# Swapping side chains on a minibinder for a DUF4352 protein

The target is a bacterial DUF4352 domain-containing protein.

Target sequence: MKKIILAVSLLISSTSLSFSQGLSNPKGGGVLDIISITPEDVYSKITFEGQVSGYGNVFVAFKVAAINSSKNSGTLDGNARTILEDGTLITSPMKGTWKRMGANMMFYFTDAVNNGALNFVIFDVDLLQKTAEVTYYELHAAED

Starting minibinder: SPLREEEKRVIRAFFRVVRVLKEMFKNTLSPDEQVEFIYEFFQANADNFSSPGGVELSEEEFKAFLRYLVEATEEEIAAAEAAQLAAA

In silico complex, binder last:
């Protein structure tokens, strides 16, 4: 089991500093098409393609596996690739979790882009329509 | 310092993810289910939510902290985040 290493600081006291909302706004999103689903013994492979604002046309491949007794949730591992209009290759490993409710699947993952950006990404997957609505939140901006 | 700013970015990223997941699950998962799912998410993403100066938490300590956040009001979450940022 990997341990989460938080910042040095511990929760020492409940100092009341108020923020007006705590609202989180997404940076961008898009709609992807499911290109393939390949069932395997331990996991399924699911691939997507489509336009994501801020990145362009993205090709994504995931391995999704159920790992708990609920059978409708589990882990995912994946990779994305984007070719920008200037020919730059953007690559990003992805790690996270998923939950399925009938024909809807939700993916929740981080996207560690090779330009230094880190995003928290949500796919809202419709297995019958073979589409995913993508929303992402920038956790850390690109370097450069 | 660059290390202190990196710690603050990790803290902000952590709390942003917790808030988003909490909002998405509020009507579909119990608090216990939320804690388990959020724990598994951070386990899968430990490398992205760690800092060089961070303190390792046991599974029990981390789940207790997540349980607090899951059941907390936004005002309480904001206070917890501010306390972590101030100590970083």
């Amino acid at each position: 089991m990997k341990k989460i290493i938080l910042a040095v600081s511990l929760l020492i006291s409940s100092t009341s500093l108020s923020f007006s909302q705590g609202l989180s706004n997404p940076k961008g999103g898009g709609v992807l098409d499911i290109i393939s689903i390949t069932p395997e013994d331990v996991y399924s492979k699911i691939t997507f393609e489509g336009q994501v604002s801020g990145y362009g046309n993205v090709f994504v491949a995931f391995k999704v596996a159920a790992i708990n007794s609920s059978k409708n949730s589990g882990t995912l591992d994946g990779n994305a690739r984007t070719i920008l209009e200037d020919g730059t290759l953007i690559t990003s490993p992805m790690k996270g979790t998923w939950k399925r409710m009938g024909a809807n699947m939700m993916f929740y993952f981080t996207d560690a882009v090779n330009n230094g950006a880190l995003n928290f990404v949500i796919f809202d997957v419709d297995l019958l329509q073979k589409t995913a609505e993508v929303t992402y939140y920038e956790l850390h901006a690109a370097e450069d | 310092s660059p290390l202190r700013e990196e710690e603050k970015r990790v803290i902000r990223a952590f709390f942003r993810v917790v808030r988003v997941l909490k909002e998405m699950f509020k009507n579909t998962l119990s608090p216990d289910e939320q804690v388990e799912f959020i724990y598994e998410f951070f386990q899968a993403n430990a490398d992205n939510f760690s800092s060089p100066g961070g303190v390792e938490l046991s599974e029990e300590e981390f789940k207790a902290f997540l349980r607090y956040l899951v059941e907390a009001t936004e005002e309480e979450i904001a206070a917890a985040e501010a306390a972590q940022l101030a100590a970083a």

Every structure and binding outcome here comes from computation rather than measurement.

## 1. N45W

The binder's Asn45, in helix 2, hydrogen-bonds to the target's Thr110 and Lys95 backbone. The predicted effect of N45W on affinity is severely detrimental. The mutant cannot be placed reliably on the target, perhaps because tryptophan is too bulky for a spot suited to a small amide. The starting design remains the incumbent, the best so far.

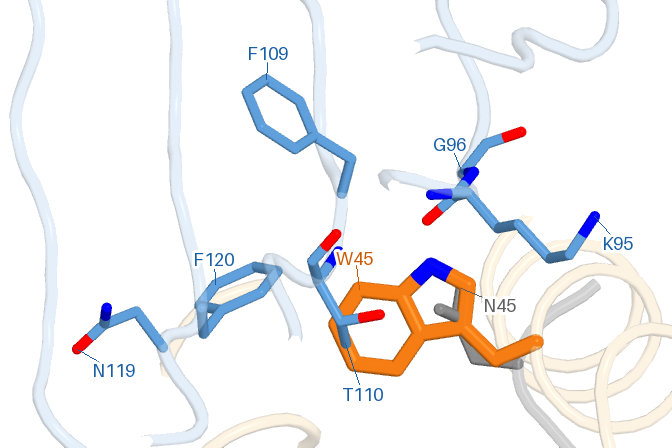
N45W laid onto the earlier pose, with the old side chain gray, the new one orange and target residues, including Lys95 and Thr110, blue. Here and below, any dashes link polar atoms that lie close in one sampled model; only those that persist from model to model count as bonds in the text.

## 2. L21Y

Leu21, in the binder's helix 1, rests against the target's Tyr108 and Phe120. Introducing L21Y decreases predicted affinity, and no dependable binding geometry emerges. Burying a hydroxyl beside these aromatic rings may be costly.

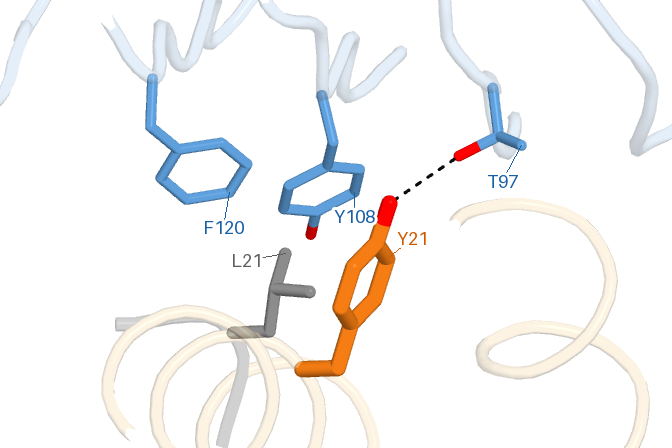
L21Y with target residues Thr97, Tyr108 and Phe120.

## 3. E56L and F65M

The binder's loop residue Glu56 touches target Lys3, while Phe65 in helix 3 has no consistent partner. Together, E56L and F65M leave expected affinity about as is. Leu56 meets target Ile5 and Met65 reaches target Leu10, but binder Ala82 loses target Phe19. The exchanges may cancel out, and a tie keeps the incumbent.

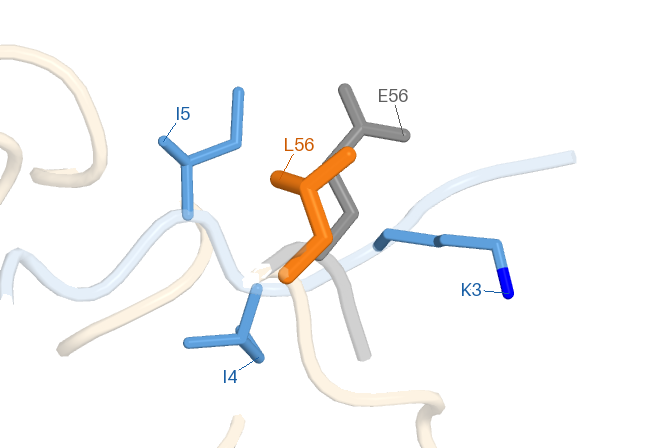
E56L beside the target's Lys3, Ile4 and Ile5.

## 4. L21V

This swap shortens the binder leucine that contacts the target's Tyr108 and Phe120. With L21V, the complex is predicted to form less readily, and its arrangement is uncertain. Valine is still hydrophobic but probably lacks the reach, so Leu21 stays.

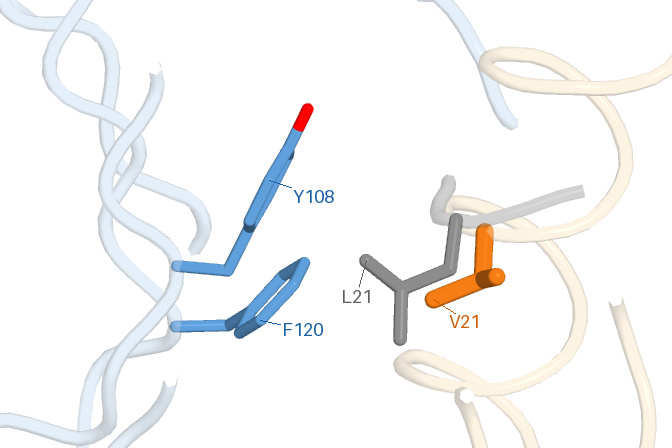
L21V with target residues Tyr108 and Phe120.

## 5. G54D and Q84A

The binder's loop residue Gly54 grazes target Ile5, Leu6 and Ala7, and the backbone of Gln84, in helix 4, hydrogen-bonds to target Ser9. No real effect on affinity is expected from G54D with Q84A. The binder shifts: Asp54 skims target Lys3, Ala84 has no lasting contact, and Ala82 leaves target Phe19. The lost contacts seem dispensable, but neither swap is kept.

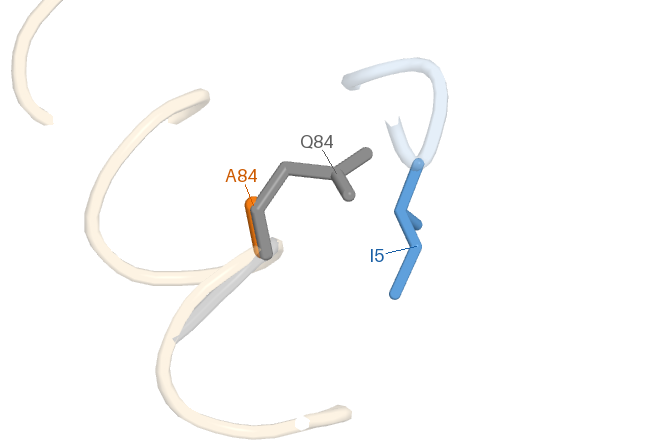
Q84A and target Ile5, with the old binder laid onto the new pose.

## 6. R16I

Arg16, in the binder's helix 1, touches the target's Ser24, Tyr137 and Leu139 and hydrogen-bonds to its backbone at Asn25 and Glu138. Introducing R16I increases predicted affinity, making this mutant the incumbent.

Ile16 retains only the Leu139 contact, so contacts alone do not explain the gain. Possibly a compact hydrophobic group costs less to bury than a flexible, charged arginine, which must shed water and hold still.

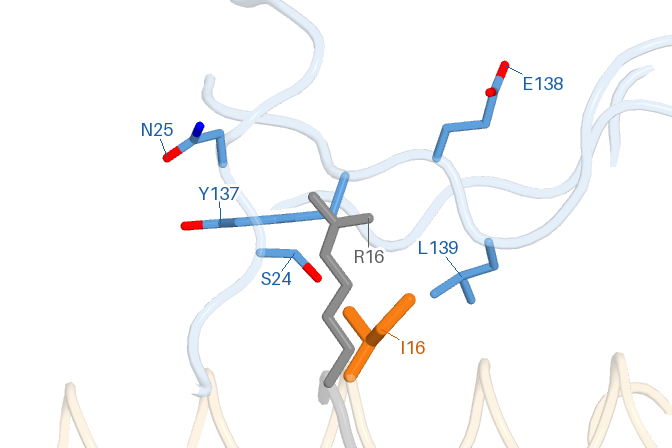
R16I among target residues Ser24, Asn25, Tyr137, Glu138 and Leu139.

## 7. E74I

The binder's Glu74, in helix 4, lies against target Gly22. E74I leaves computed affinity essentially as is. Ile74 only brushes the target's Phe19 and Gly22, probably burying too little surface to matter, and the incumbent stands.

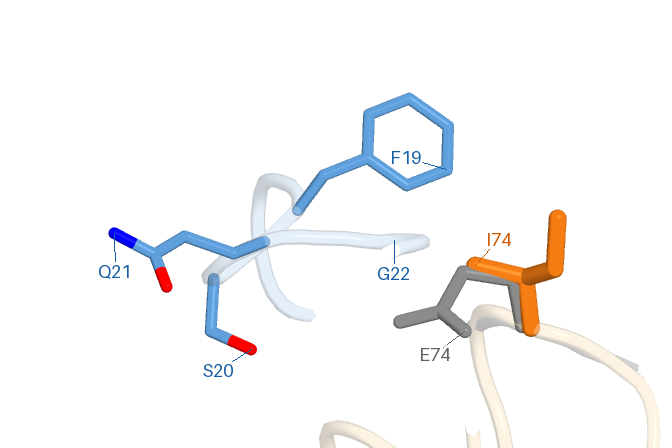
E74I near the target's Phe19, Ser20, Gln21 and Gly22.

## 8. M24W and P52Y

Met24, in the binder's helix 1, contacts target Tyr108 and Ile122, while its loop residue Pro52 has no regular partner. With M24W and P52Y, the complex is expected to form less readily.

Trp24 keeps Ile122 but trades Tyr108 for target Met106, Tyr52 grazes target Ile5, and binder Phe49 loses target Leu139. Despite some new contacts elsewhere, the large indole may disturb the fit, though either swap could be responsible.

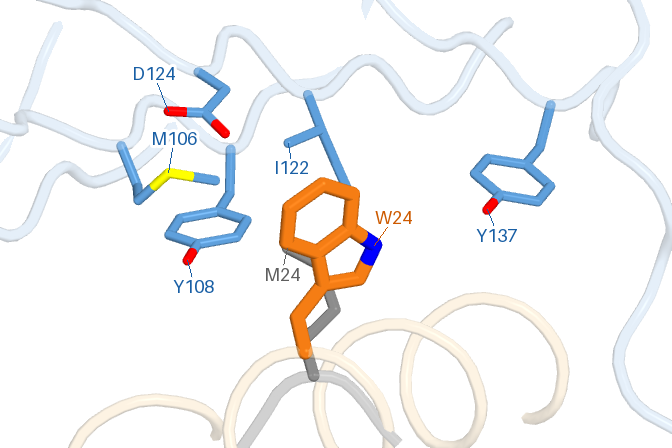
M24W with target residues Met106, Tyr108 and Ile122.

## 9. E7A and N45W

The binder's Glu7, in helix 1, makes no sustained target contact, whereas Asn45 hydrogen-bonds to target Lys95 and Thr110. The modelled effect of E7A with N45W on affinity is strongly detrimental. No trustworthy pose emerges. N45W does the same alone, making it the likely cause.

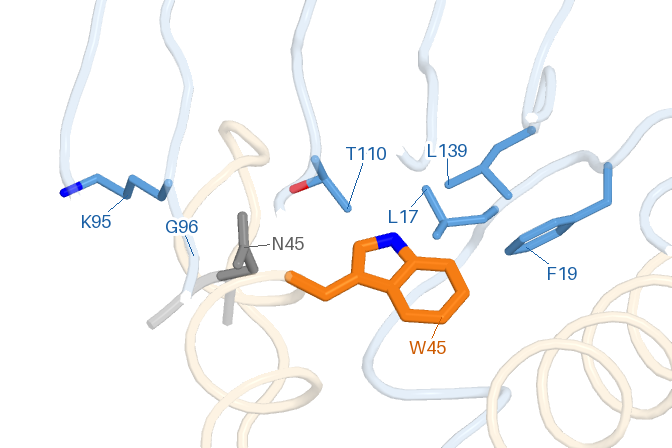
N45W with target residues including Lys95, Gly96 and Thr110.

## 10. Q43S

Gln43, in the binder's helix 2, makes glancing contact with target Lys2. Introducing Q43S leaves predicted affinity about unchanged. The Ser43 backbone hydrogen-bonds to Lys2, and binder Ile16 picks up target Ser24. These additions apparently count for little, and the swap is dropped.

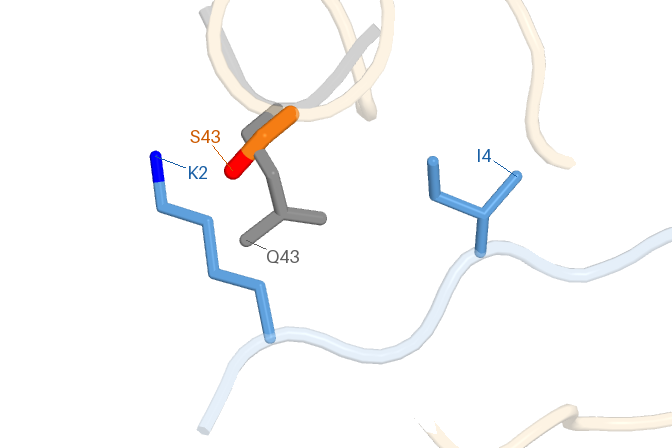
Q43S beside the target's Lys2 and Ile4.

## 11. L21Y and A87L

Binder Leu21 sits against target Tyr108 and Phe120, while Ala87, in helix 4, has no stable partner. The L21Y and A87L pair weakens expected affinity.

Tyr21 keeps both aromatic neighbors and hydrogen-bonds to target Thr97, and Leu87 reaches target Ala7. Among other rearrangements, binder Val17 loses target Leu139 and binder Ala44 loses target Gly96. Since L21Y also loses alone, its new hydrogen bond probably fails to repay the cost of accommodating the hydroxyl.

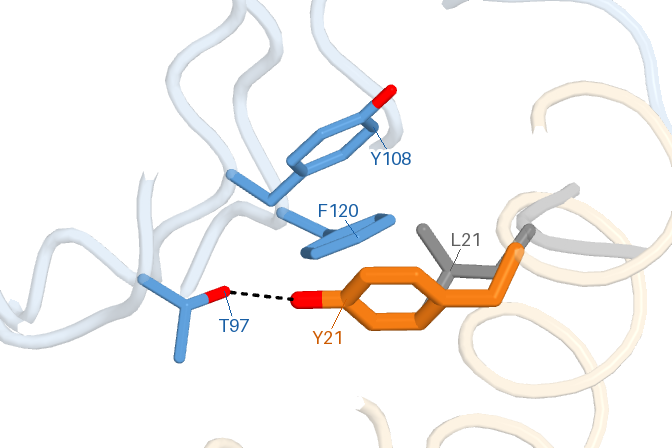
L21Y among the target's Thr97, Tyr108 and Phe120.

## 12. F41W and E74Q

Phe41, in the binder's helix 2, contacts target Tyr108, Phe109 and Phe120, and binder Glu74 touches target Gly22. With F41W and E74Q, the complex is predicted to form about as readily.

Trp41 adds target Thr97 and Thr110, plus a hydrogen bond to the Tyr108 backbone, while Gln74 skims target Gly22 and Leu23. The binder's Phe37 and Ala44 lose target Thr97 and Gly96, respectively, so the larger ring may gain at its neighbors' expense. The incumbent holds.

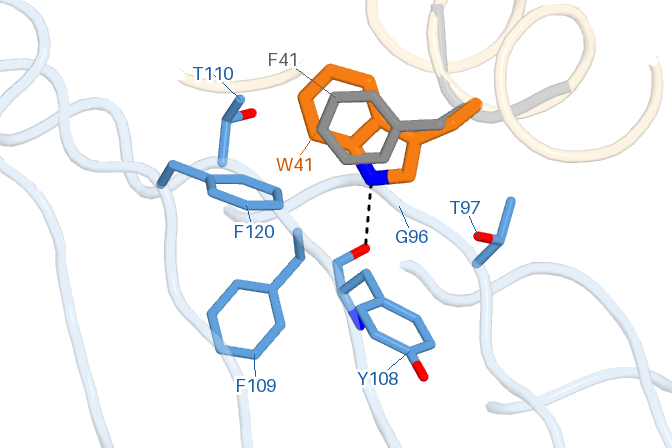
F41W with target residues Thr97, Tyr108, Phe109, Thr110 and Phe120.

## 13. E7R and M24E

In the binder's helix 1, Glu7 has no persistent partner and Met24 leans on target Tyr108 and Ile122. The predicted effect of E7R with M24E on affinity is strongly beneficial, and both join R16I in the incumbent.

Glu24 gives up Ile122 but stays against Tyr108 and hydrogen-bonds to it, while Arg7 finds no regular contact. Binder Phe37 gains target Lys99, binder Gln84 bonds to the target's Val8 backbone, and binder Arg9 loses its hydrogen bond to target His140. A carboxylate pairing with the tyrosine hydroxyl is a plausible explanation, but neither swap is tested alone.

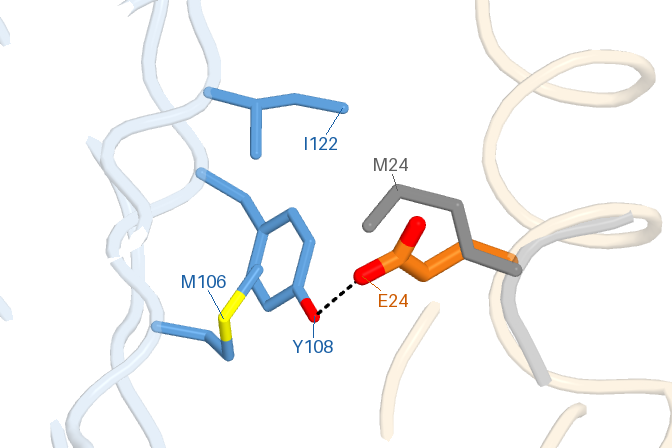
M24E beside the target's Met106, Tyr108 and Ile122.

## 14. E40K and F49Y

In the binder's helix 2, Glu40 touches target Ile67, and Phe49 contacts target Thr110 and Leu139. E40K with F49Y leaves modelled affinity roughly as is.

Both positions keep their partners. Tyr49 gains a hydrogen bond to Thr110 as binder Asn48 loses its own, suggesting that one simply replaces the other. Neither swap carries forward.

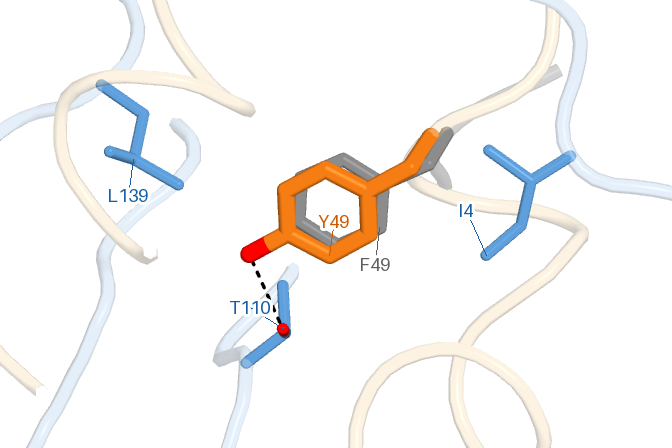
F49Y with target residues Ile4, Thr110 and Leu139.

## 15. L21V and E24I

The binder's Leu21 touches target Tyr108 and Phe120, and its Glu24 hydrogen-bonds to that same tyrosine. With L21V and E24I, the complex is expected to form far less readily.

Val21 loses Tyr108 and scarcely reaches Phe120. Ile24 contacts target Tyr108 and Ile122, but its side chain cannot hydrogen-bond. L21V is already unfavorable alone, and removing the polar contact may deepen the loss.

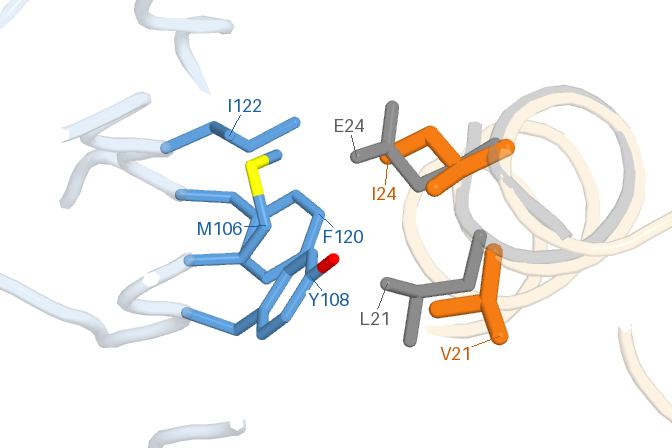
L21V and E24I with the target's Met106, Tyr108, Phe120 and Ile122.

## 16. F37Y and E75L

Phe37, in the binder's helix 2, lies across target Thr97, Trp98, Lys99 and Tyr108, while Glu75 in helix 4 has no consistent contact. Introducing F37Y and E75L sharply decreases predicted affinity.

Tyr37 keeps those neighbors and adds hydrogen bonds to Thr97 and the Trp98 backbone, while Leu75 stays unengaged. The contacts do not explain the drop. Stripping water from the hydroxyl could be costly, but E75L cannot be ruled out.

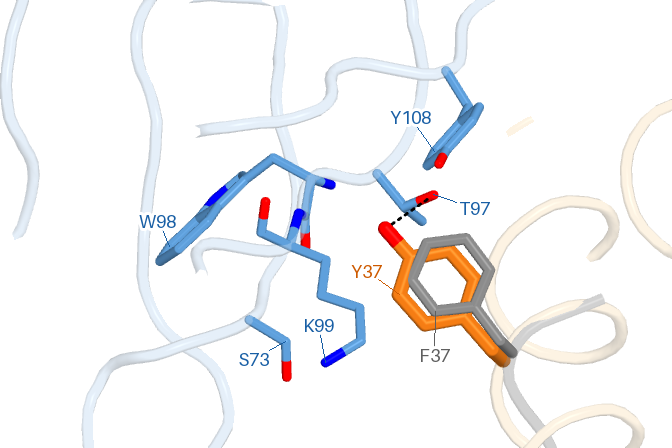
F37Y among target residues Thr97, Trp98, Lys99 and Tyr108.

## 17. L21F

This swap puts a ring in place of binder Leu21, next to target Tyr108 and Phe120. L21F leaves predicted affinity about as is, so leucine stays. Phe21 preserves both contacts, suggesting that tyrosine's trouble here comes from its hydroxyl rather than its ring.

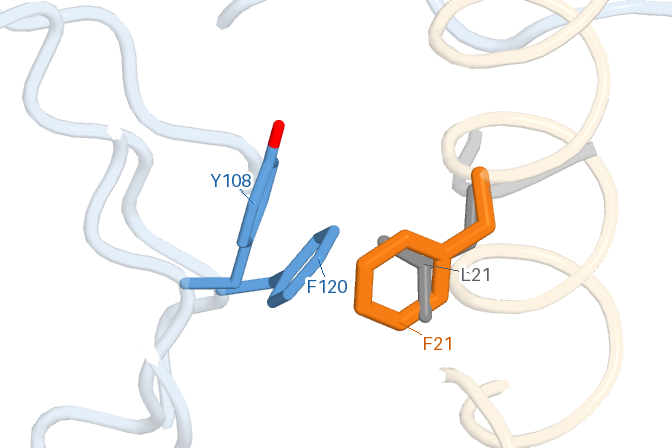
L21F beside the target's Tyr108 and Phe120.

## 18. E40L and A44V

In the binder's helix 2, Glu40 contacts target Ile67 and Ala44 sits over target Gly96. With E40L and A44V, the complex is predicted to form more readily, and both swaps enter the incumbent.

Leu40 now meets target Thr75 and Thr97, Val44 still covers Gly96, and binder Asp47 gains a salt bridge to target Lys95. The added hydrophobic bulk may fit more snugly over these small strand residues, though each swap's share is unknown.

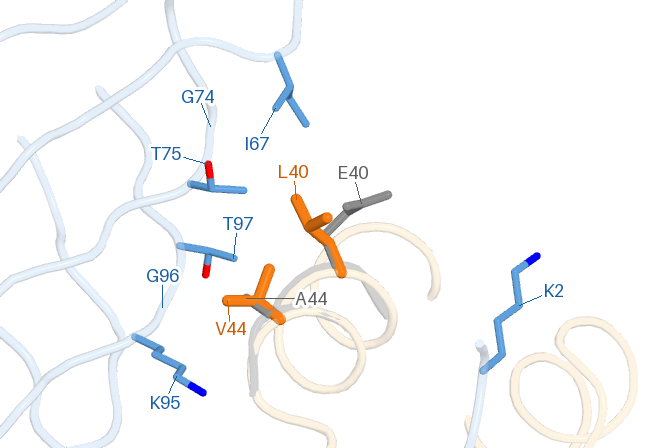
E40L and A44V with target residues Ile67, Thr75, Lys95, Gly96 and Thr97.

## What this target wants from a binder

The best design overall carries E7R, R16I, M24E, E40L and A44V. It is predicted to bind far better than the start, with a confidently modelled interface.

Final sequence: SPLREERKRVIRAFFIVVRVLKEEFKNTLSPDEQVEFIYLFFQVNADNFSSPGGVELSEEEFKAFLRYLVEATEEEIAAAEAAQLAAA

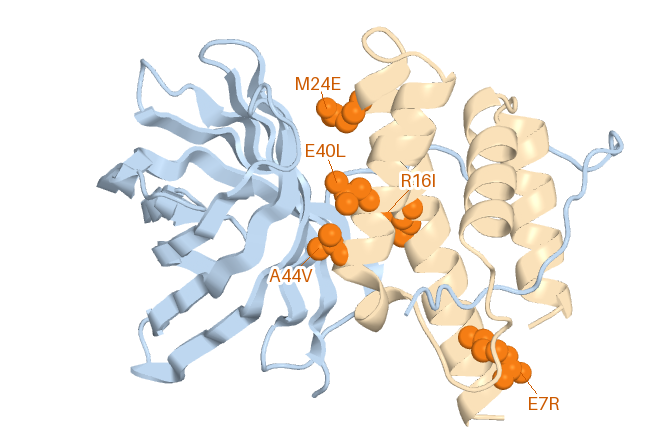
The final complex, with the target pale blue, the binder pale orange and side chains that differ from the start as orange spheres.

The predictions favor a largely hydrophobic face on binder helices 1 and 2, laid across the target's strands. The binder's Ala13, Ile16, Val17 and Phe49 gather around target Leu139, with isoleucine preferred to arginine at 16. Its Leu21, Phe37 and Phe41 cover the region around target Tyr108 and Phe120. Position 21 suits a nonpolar side chain with reach, either leucine or phenylalanine. Binder Leu40 and Val44 are favored as a pair.

The predictions also favor a few well-placed polar groups. Binder Asn45 hydrogen-bonds to target Lys95 and Thr110, supported by binder Asp47 and Asn48. Glutamate at 24, tested together with arginine at 7, is favored beside target Tyr108, although its hydrogen bond does not persist in the final model.

They disfavor tryptophan at binder position 45 and valine or tyrosine at 21. Tryptophan or isoleucine at 24 and tyrosine at 37 are suspect too, though each appears only alongside another swap. Changes in the loops and helix 4 bring no predicted gain, and an extra hydrogen bond is no assurance of one.